# Side-chain swaps in a minibinder against DNA polymerase epsilon subunit 2

The binder covered a largely helical surface, with adjoining strands and loops, on DNA polymerase epsilon subunit 2 from unclassified Caudoviricetes. It was a three-helix minibinder of 71 residues. All structures and binding effects below were predicted rather than measured.

Target sequence: MAKQGGWTKGRRGEKQLNFKAKCDKCGREFYPREKELMLLKGCIIIRGFECRCGAQYVTVVTDNELRREMSQLQDLLEEFKKIQYSNRYEVKEQLKIHGFVPQDIQDRVNKKEHDYLDAITELRRDIAVHGKELKEKYKSYIQ

Starting binder: QKLAEEFAKALEKIKKEAQTMSHKKSDKLHEEYLEALEEFDENKGYFSSDYRREFMEMFSEIESYLYAYFQ

Structure prediction before any mutation:
């Protein structure tokens, strides 16, 4: 089931993307359904969508490690949301008790959020670089 | 302030480009995304908390197109 982004999960692993694409071969506009296009040796998965004219558009090429990194990013994003809620609650309680937030608590809250932002940004960079490298490596399989 | 507003415009442009996919634009889009991540990393200390949250959501929207997987 699709959990976020601009799509909903379709049958058998297809995902309906919530934007209108324009085919650069035939000019037809459509709402793409993202799916597995090819499975290669070594657990390499090529995903993308098709225009009814036959043109194929690759979104991502993944291997096991890239998929693991993507899962780690999802986990970090979920943890970040929990940390934001927990920090907001703690700040609210300190304001209720003291009329202000003690500096040591504010410093800890800020540091924790910044540490997560740093980790998330670095992982996003690693995923983007890895994905670009795989797309280039396997471009001969993409017509 | 102005820096954040300009970065928001840059991310919106990348999102719009991601929605107009073509074979010839895929590599350029990845490069633009990597450049935006670097610009965010360099400037995040100057962005308000509200802007940092907004940018995290915009990155997730762009990634939903780029990687087409559950997040």
């Amino acid at each position: 089931m699709a959990k976020q982004g601009g799509w909903t999960k379709g049958r058998r692993g297809e995902k309906q993307l919530n934007f209108k694409a324009k085919c650069d071969k035939c000019g037809r506009e459509f709402y793409p359904r993202e799916k597995e296009l090819m499975l290669l040796k070594g657990c390499i998965i090529i995903r993308g969508f098709e225009c009814r004219c036959g043109a194929q558009y690759v979104t991502v090429v993944t291997d096991n490690e890239l998929r693991r990194e993507m899962s780690q990013l999802q986990d970090l994003l979920e943890e970040f949301k929990k940390i934001q809620y927990s920090n907001r609650y703690e700040v609210k309680e300190q304001l209720k008790i003291h009329g202000f937030v003690p500096q040591d608590i504010q410093d800890r809250v800020n540091k924790k959020e910044h540490d997560y932002l740093d980790a998330i940004t670095e992982l996003r960079r690693d995923i983007a670089v890895h994905g670009k490298e795989l797309k280039e490596k396997y471009k001969s399989y993409i017509q | 302030q102005k820096l954040a507003e300009e970065f928001a415009k840059a991310l919106e442009k990348i999102k719009k480009e991601a929605q107009t996919m073509s074979h010839k634009k895929s590599d350029k889009l990845h490069e633009e995304y990597l450049e935006a991540l670097e610009e965010f990393d360099e400037n995040k200390g100057y962005f308000s908390s509200d802007y940092r949250r907004e940018f995290m959501e915009m990155f997730s929207e762009i990634e939903s197109y780029l990687y087409a997987y559950f997040q």

Each trial swapped binder residues in the working design, the best one so far, and was compared with it.

## Trial 1

Arginine replaced Lys24, a loop residue with no stable target contact, and glutamine replaced Arg53, which lay in helix 3 near target Arg88. The pair was a predicted gain for binding and became the working design. Arg24 stayed unengaged, while Gln53 hydrogen-bonded to target Gln84. Relief of repulsion between the two arginines probably helped.

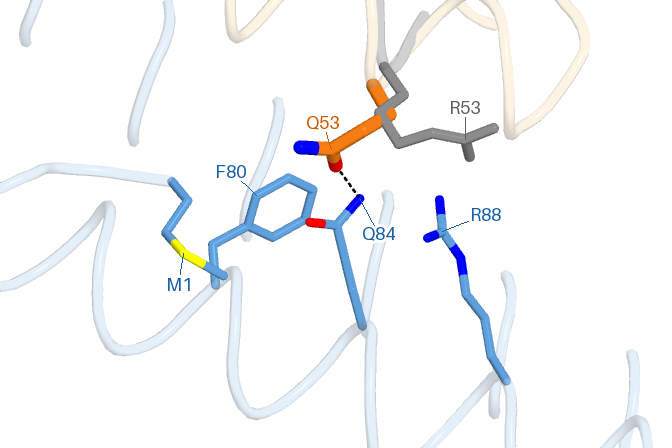
Glutamine (orange) in place of Arg53 (gray), with target residues, including Gln84 and Arg88, in blue. Only one of the repeated predictions is pictured each time, with dashes for its possible hydrogen bonds; only those that persist from model to model count as bonds in the text.

## Trial 2

In helix 2, phenylalanine replaced both Glu31, salt-bridged to target Lys132, and Tyr33, which grazed target Arg124 and Ala128. Lysine replaced Ala68, a loop residue against target Glu34. The model suggested lower affinity. Phe33 met target Ala128 and Lys68 reached target Leu17, Glu34 and Thr59, but Phe31 had no lasting partner. The lost salt bridge may have outweighed the added packing.

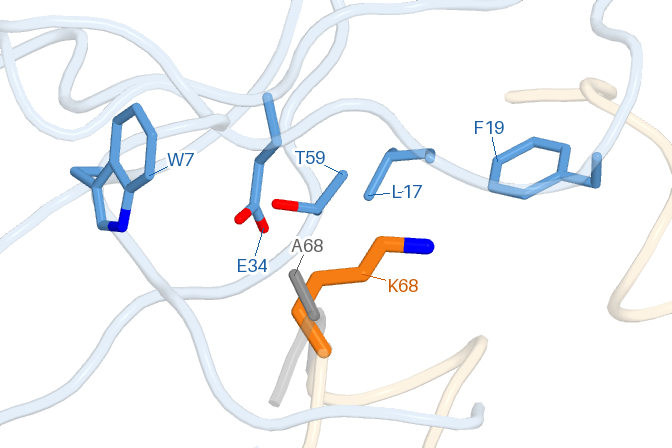
Lysine in place of Ala68, with target Leu17, Glu34 and Thr59.

## Trial 3

Aspartate replaced His30, which rested against target Ala128 and Lys132. Isoleucine replaced Phe40, lightly touching target Leu117 and Thr121, and methionine replaced Phe70, lightly touching target Gln74. These swaps rendered the binder far less sticky in the prediction. No reliable pose emerged, so contacts could not identify the cause.

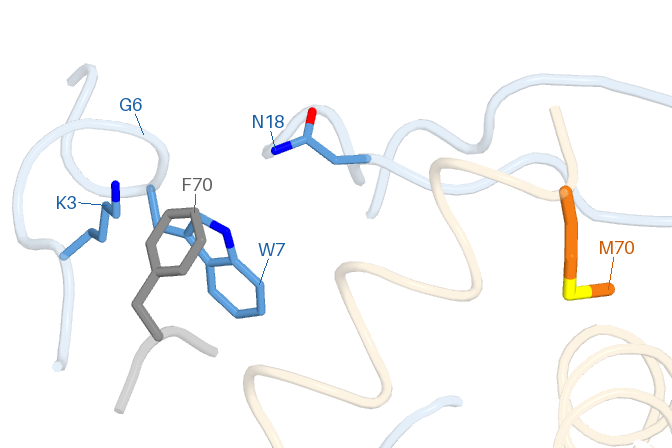
Methionine in place of Phe70, overlaid on the earlier pose, with target Gly6, Trp7 and Asn18.

## Trial 4

Arginine went in place of Leu37, which lay against target Arg124 and Arg125, and methionine in place of Phe40, near target Leu117 and Thr121. The computed verdict was a severely impaired binder, with no dependable pose. A positive charge beside two target arginines was plausibly repulsive, although the Phe40 swap may also have contributed.

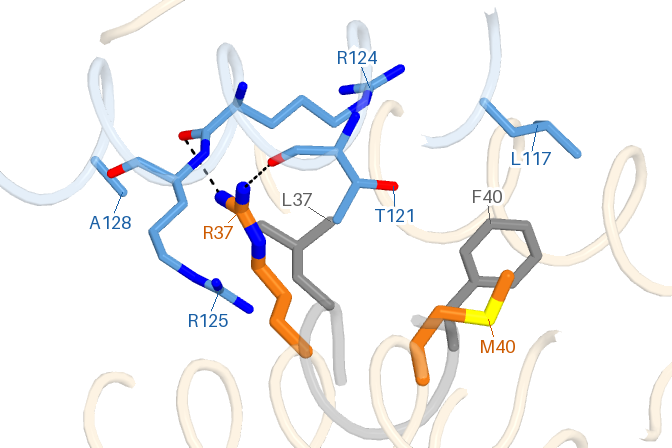
Arginine in place of Leu37 and methionine in place of Phe40, with target Leu117, Thr121, Arg124 and Arg125.

## Trial 5

Methionine replaced Tyr65, which contacted target Phe19 from helix 3, and valine replaced Tyr69, which contacted target Met70 from the final loop. The pair was predicted to be roughly binding-neutral and was not kept. Met65 lost its partner, while Val69 still reached target Met70. Neither ring appeared essential at this stage.

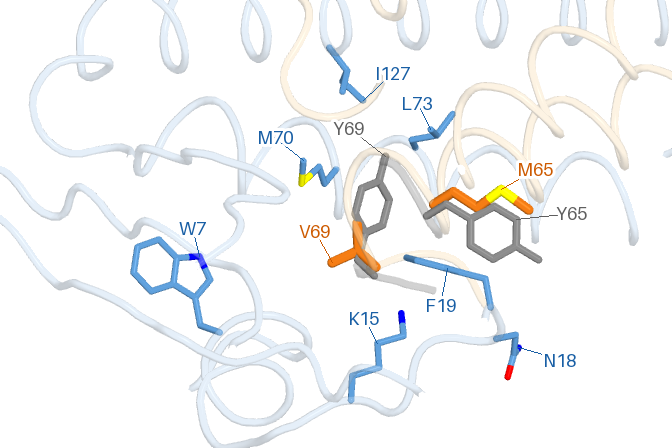
Methionine in place of Tyr65 and valine in place of Tyr69, with target Phe19 and Met70.

## Trial 6

Leucine replaced Phe40, at the edge of target Leu117 and Thr121, and histidine replaced Tyr69, against target Met70. Modelled affinity fell. Leu40 touched the same residues lightly, His69 added target Val60, and binder Asp41 lost its contact with target Thr121. The contacts gave no clear explanation, though the smaller Leu40 may have supported helix 2 less well.

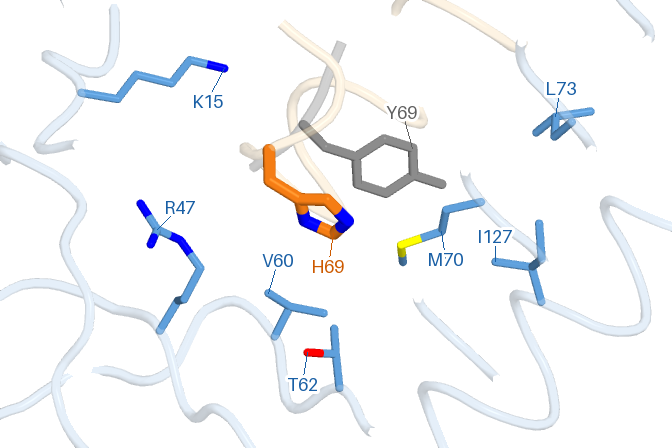
Histidine in place of Tyr69, with target Val60 and Met70.

## Trial 7

Alanine replaced both Glu31 and Glu63, which formed salt bridges with target Lys132 and Arg124, respectively. Arginine replaced the terminal Gln71, which brushed target Met70. The binder was predicted to be much less sticky. None of the new side chains held a contact, and binder Tyr67 lost target Ile127. Removing two charge pairs from this basic stretch of the target was the likely cost.

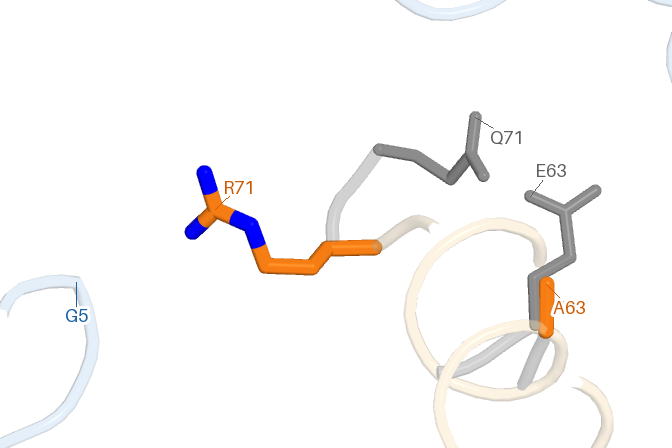
Arginine in place of Gln71 and alanine in place of Glu63, with the old binder overlaid on the new pose and target Gly5 drawn.

## Trial 8

Leucine replaced Ala18, unengaged in helix 1. Alanine replaced Glu31, the partner of target Lys132, and methionine replaced Leu37, against target Arg124 and Arg125. The predicted verdict was an impaired binder. Leu18 only grazed target Phe19, and Met37 kept both arginine contacts. However, the Glu31 salt bridge vanished, as did one between binder Asp41 and target Arg125, which probably explained the decline.

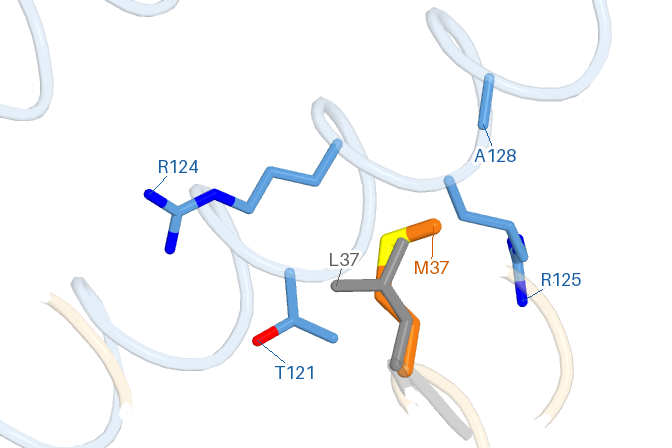
Methionine in place of Leu37, with target Arg124 and Arg125.

## Trial 9

Proline went in place of Phe59 and asparagine in place of Glu63, both helix 3 residues that contacted target Arg124. The pair was a large predicted loss for binding, and no credible pose was found. Proline lacks the backbone hydrogen that a helix needs, and asparagine cannot form a salt bridge, so either could have been responsible.

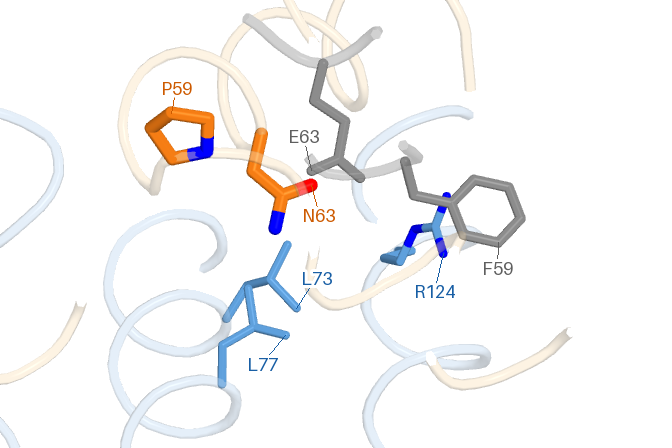
Proline in place of Phe59 and asparagine in place of Glu63, with target Leu73, Leu77 and Arg124.

## Trial 10

Histidine replaced Asp27, a loop residue near the like-charged target Glu136. Valine replaced Leu66, which skimmed target Thr59 and Val60, and tryptophan replaced Gln71, which skimmed target Met70. The model suggested much lower affinity. All three new residues made only marginal contacts, which left the drop unexplained. Valine's poor fit to helices was one possibility.

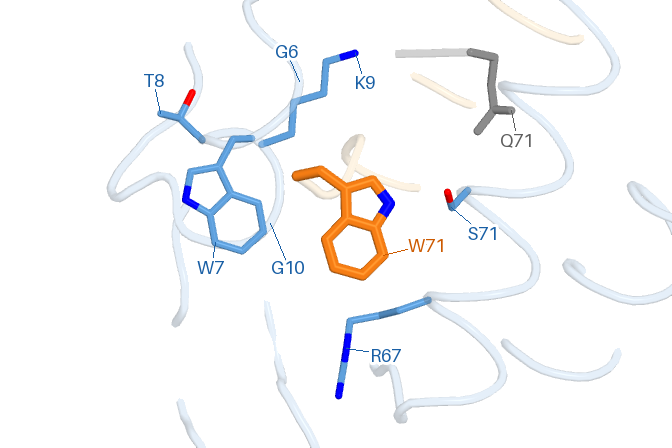
Tryptophan in place of Gln71, with the old binder overlaid on the new pose and target Trp7, Arg67 and Ser71 drawn.

## Trial 11

Aspartate replaced Thr20, an unengaged loop residue. Threonine replaced His30, against target Ala128 and Lys132, and phenylalanine replaced Tyr67, against target Met70 and Ile127. The swaps made the binder stickier in the prediction, and all were carried forward.

Asp20 grazed target Lys22, Thr30 kept target Lys132, and Phe67 lightly touched target Thr59 and Val60. Binder Met21 gained a backbone hydrogen bond with target Lys22 and contacts with target Cys23 and Asp24. Better seating of this loop against the target strand probably helped, though no single swap could be credited.

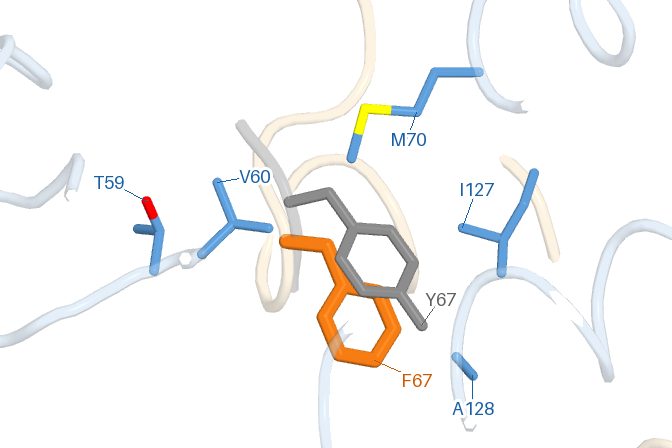
Phenylalanine in place of Tyr67, with target Thr59, Val60, Met70 and Ile127.

## Trial 12

Leucine replaced Tyr33, against target Ala128, and tyrosine replaced Phe40, now against target Leu117. Glutamate replaced Phe70, which now lay against target Met70, Leu73 and Gln74 and bonded through its backbone to target Lys15. The computed verdict was a greatly impaired binder. The pose shifted, and none of the new residues kept a stable contact. A charge was probably ill suited to the largely nonpolar site of Phe70.

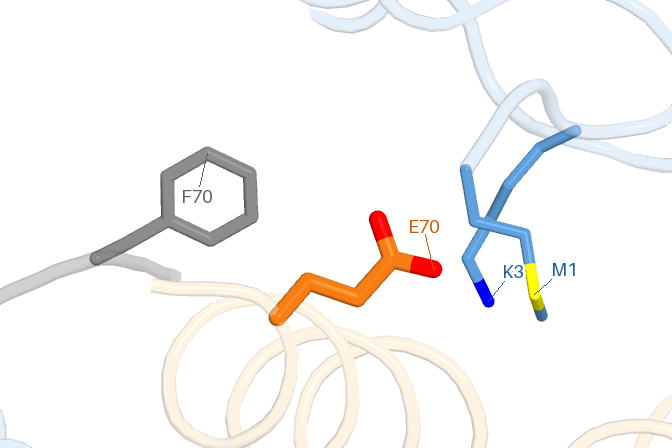
Glutamate in place of Phe70, with the old binder overlaid on the new pose and target Met1 and Lys3 drawn.

## Trial 13

Histidine replaced Met56, nestled among target Phe80, Leu117 and Ile120. Proline replaced Ser60, hydrogen-bonded to target Arg124, and methionine replaced Phe70, beside target Met70, Leu73 and Gln74. The set was a heavy predicted loss for binding and yielded no trustworthy pose. A polar ring in a hydrophobic patch, a proline within helix 3 and the missing phenyl ring were all plausible causes.

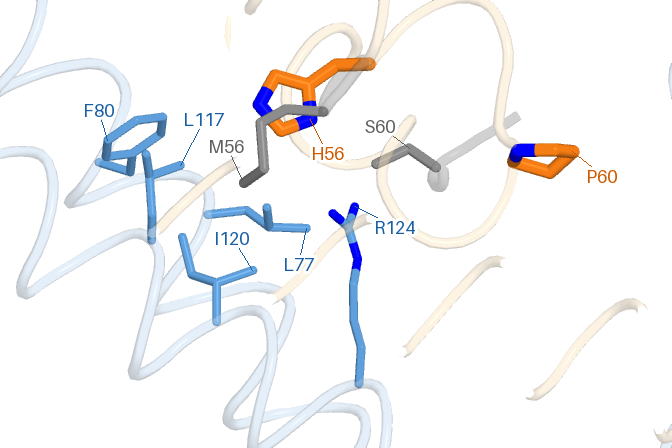
Histidine in place of Met56 and proline in place of Ser60, overlaid on the earlier pose, with target Phe80, Leu117, Ile120 and Arg124.

## Trial 14

Glutamate replaced Asp20, which grazed target Lys22, and glycine replaced Glu63, the salt-bridge partner of target Arg124. Modelled affinity fell sharply, with no reliable pose. The first swap preserved charge, so the second was the likelier cause. Alanine and asparagine at position 63 had also accompanied large losses.

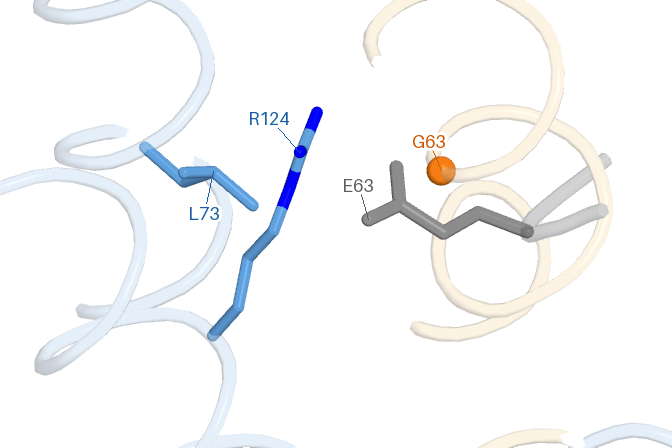
Glycine in place of Glu63, with target Leu73 and Arg124.

## Trial 15

Isoleucine replaced Asp27, now against target Lys132, and asparagine replaced Phe70, against target Met70, Leu73 and Gln74. The binder was predicted to be far less sticky. Ile27 only brushed target Lys135 and Glu136, and Asn70 retained only target Gln74. Binder Gln19 and Met21 also lost their backbone bonds to target Lys22. Both the reduced nonpolar packing and the loosened loop may have mattered.

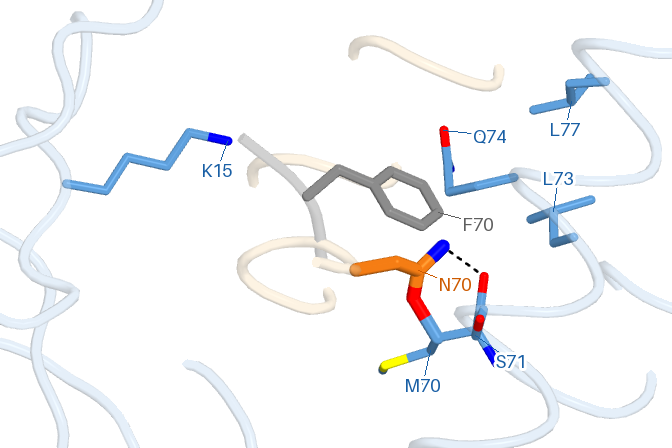
Asparagine in place of Phe70, with target Met70, Leu73 and Gln74.

## Trial 16

Lysine replaced Gln19, which touched target Phe19 and bonded through its backbone to target Lys22. Phenylalanine replaced Arg52, salt-bridged to target Glu113. The predicted verdict was an improved binder, and it became the working design.

Lys19 preserved both interactions. Phe52 settled against target Phe80, Glu113, His114 and Leu117, while binder Ser49 hydrogen-bonded to target Glu113 and binder Met56 reached target Leu77. Covering this partly hydrophobic patch with a ring probably outweighed the lost salt bridge, though the swap was not tested alone.

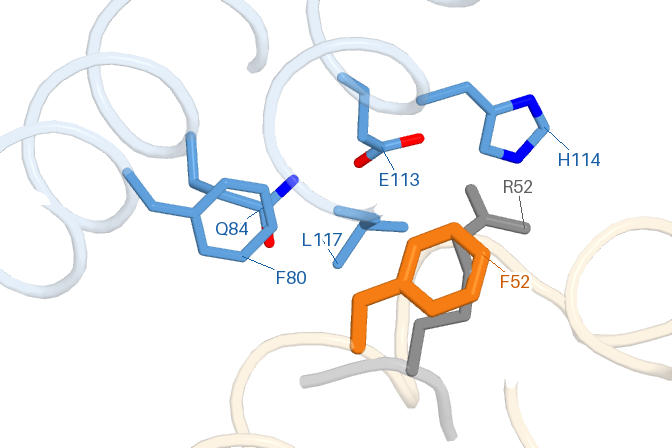
Phenylalanine in place of Arg52, with target Phe80, Glu113, His114 and Leu117.

## Trial 17

Proline replaced Met21, which contacted target residues 21 to 24, Phe49 and Tyr57 and bonded through its backbone to target Lys22. Aspartate replaced the unengaged Glu57. The pair was a predicted loss for binding. Asp57 stayed unengaged, Pro21 lost target Cys23 and Asp24, and both backbone bonds to target Lys22 disappeared. Proline cannot donate such a bond, which likely disrupted the pairing.

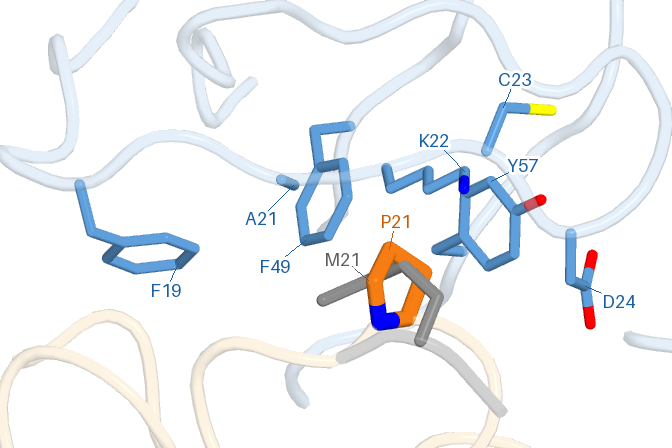
Proline in place of Met21, with target Lys22, Cys23, Asp24, Phe49 and Tyr57.

## Final design and target preferences

The best design came from trial 16 and carried the swaps of trials 1, 11 and 16. It was predicted to bind far better than the starting binder, with a confidently modelled interface.

Final binder: QKLAEEFAKALEKIKKEAKDMSHRKSDKLTEEYLEALEEFDENKGYFSSDYFQEFMEMFSEIESYLFAYFQ

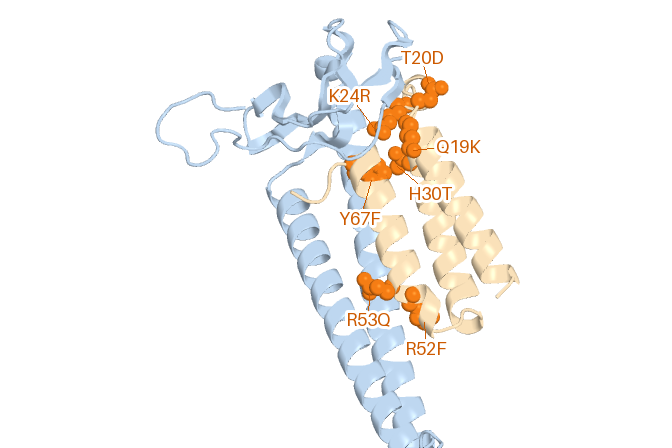
The final complex, with the target in pale blue, the binder in pale orange and side chains changed from the start as orange spheres.

Most swaps were tested in groups, so preferences at single positions remained inferences. The predictions favored acidic binder residues facing the target's basic side chains: Glu63 at Arg124, Glu31 at Lys132 and Asp41 at Arg125, with nonpolar Leu37 against the two arginines.

They also favored hydrophobic binder residues at three sites: Phe40, Phe52 and Met56 around target Leu117 and Phe80; Phe70 beside target Leu73 and Leu77; and Met21 against target Phe49 and Tyr57, its backbone paired with target Lys22.

The predictions disfavored positive charge at binder positions 37 and 53, near target arginines, and proline in helix 3 or at position 21. Every variant that replaced binder Asp27, Glu31, Phe40, Glu63 or Phe70 was predicted to bind less well.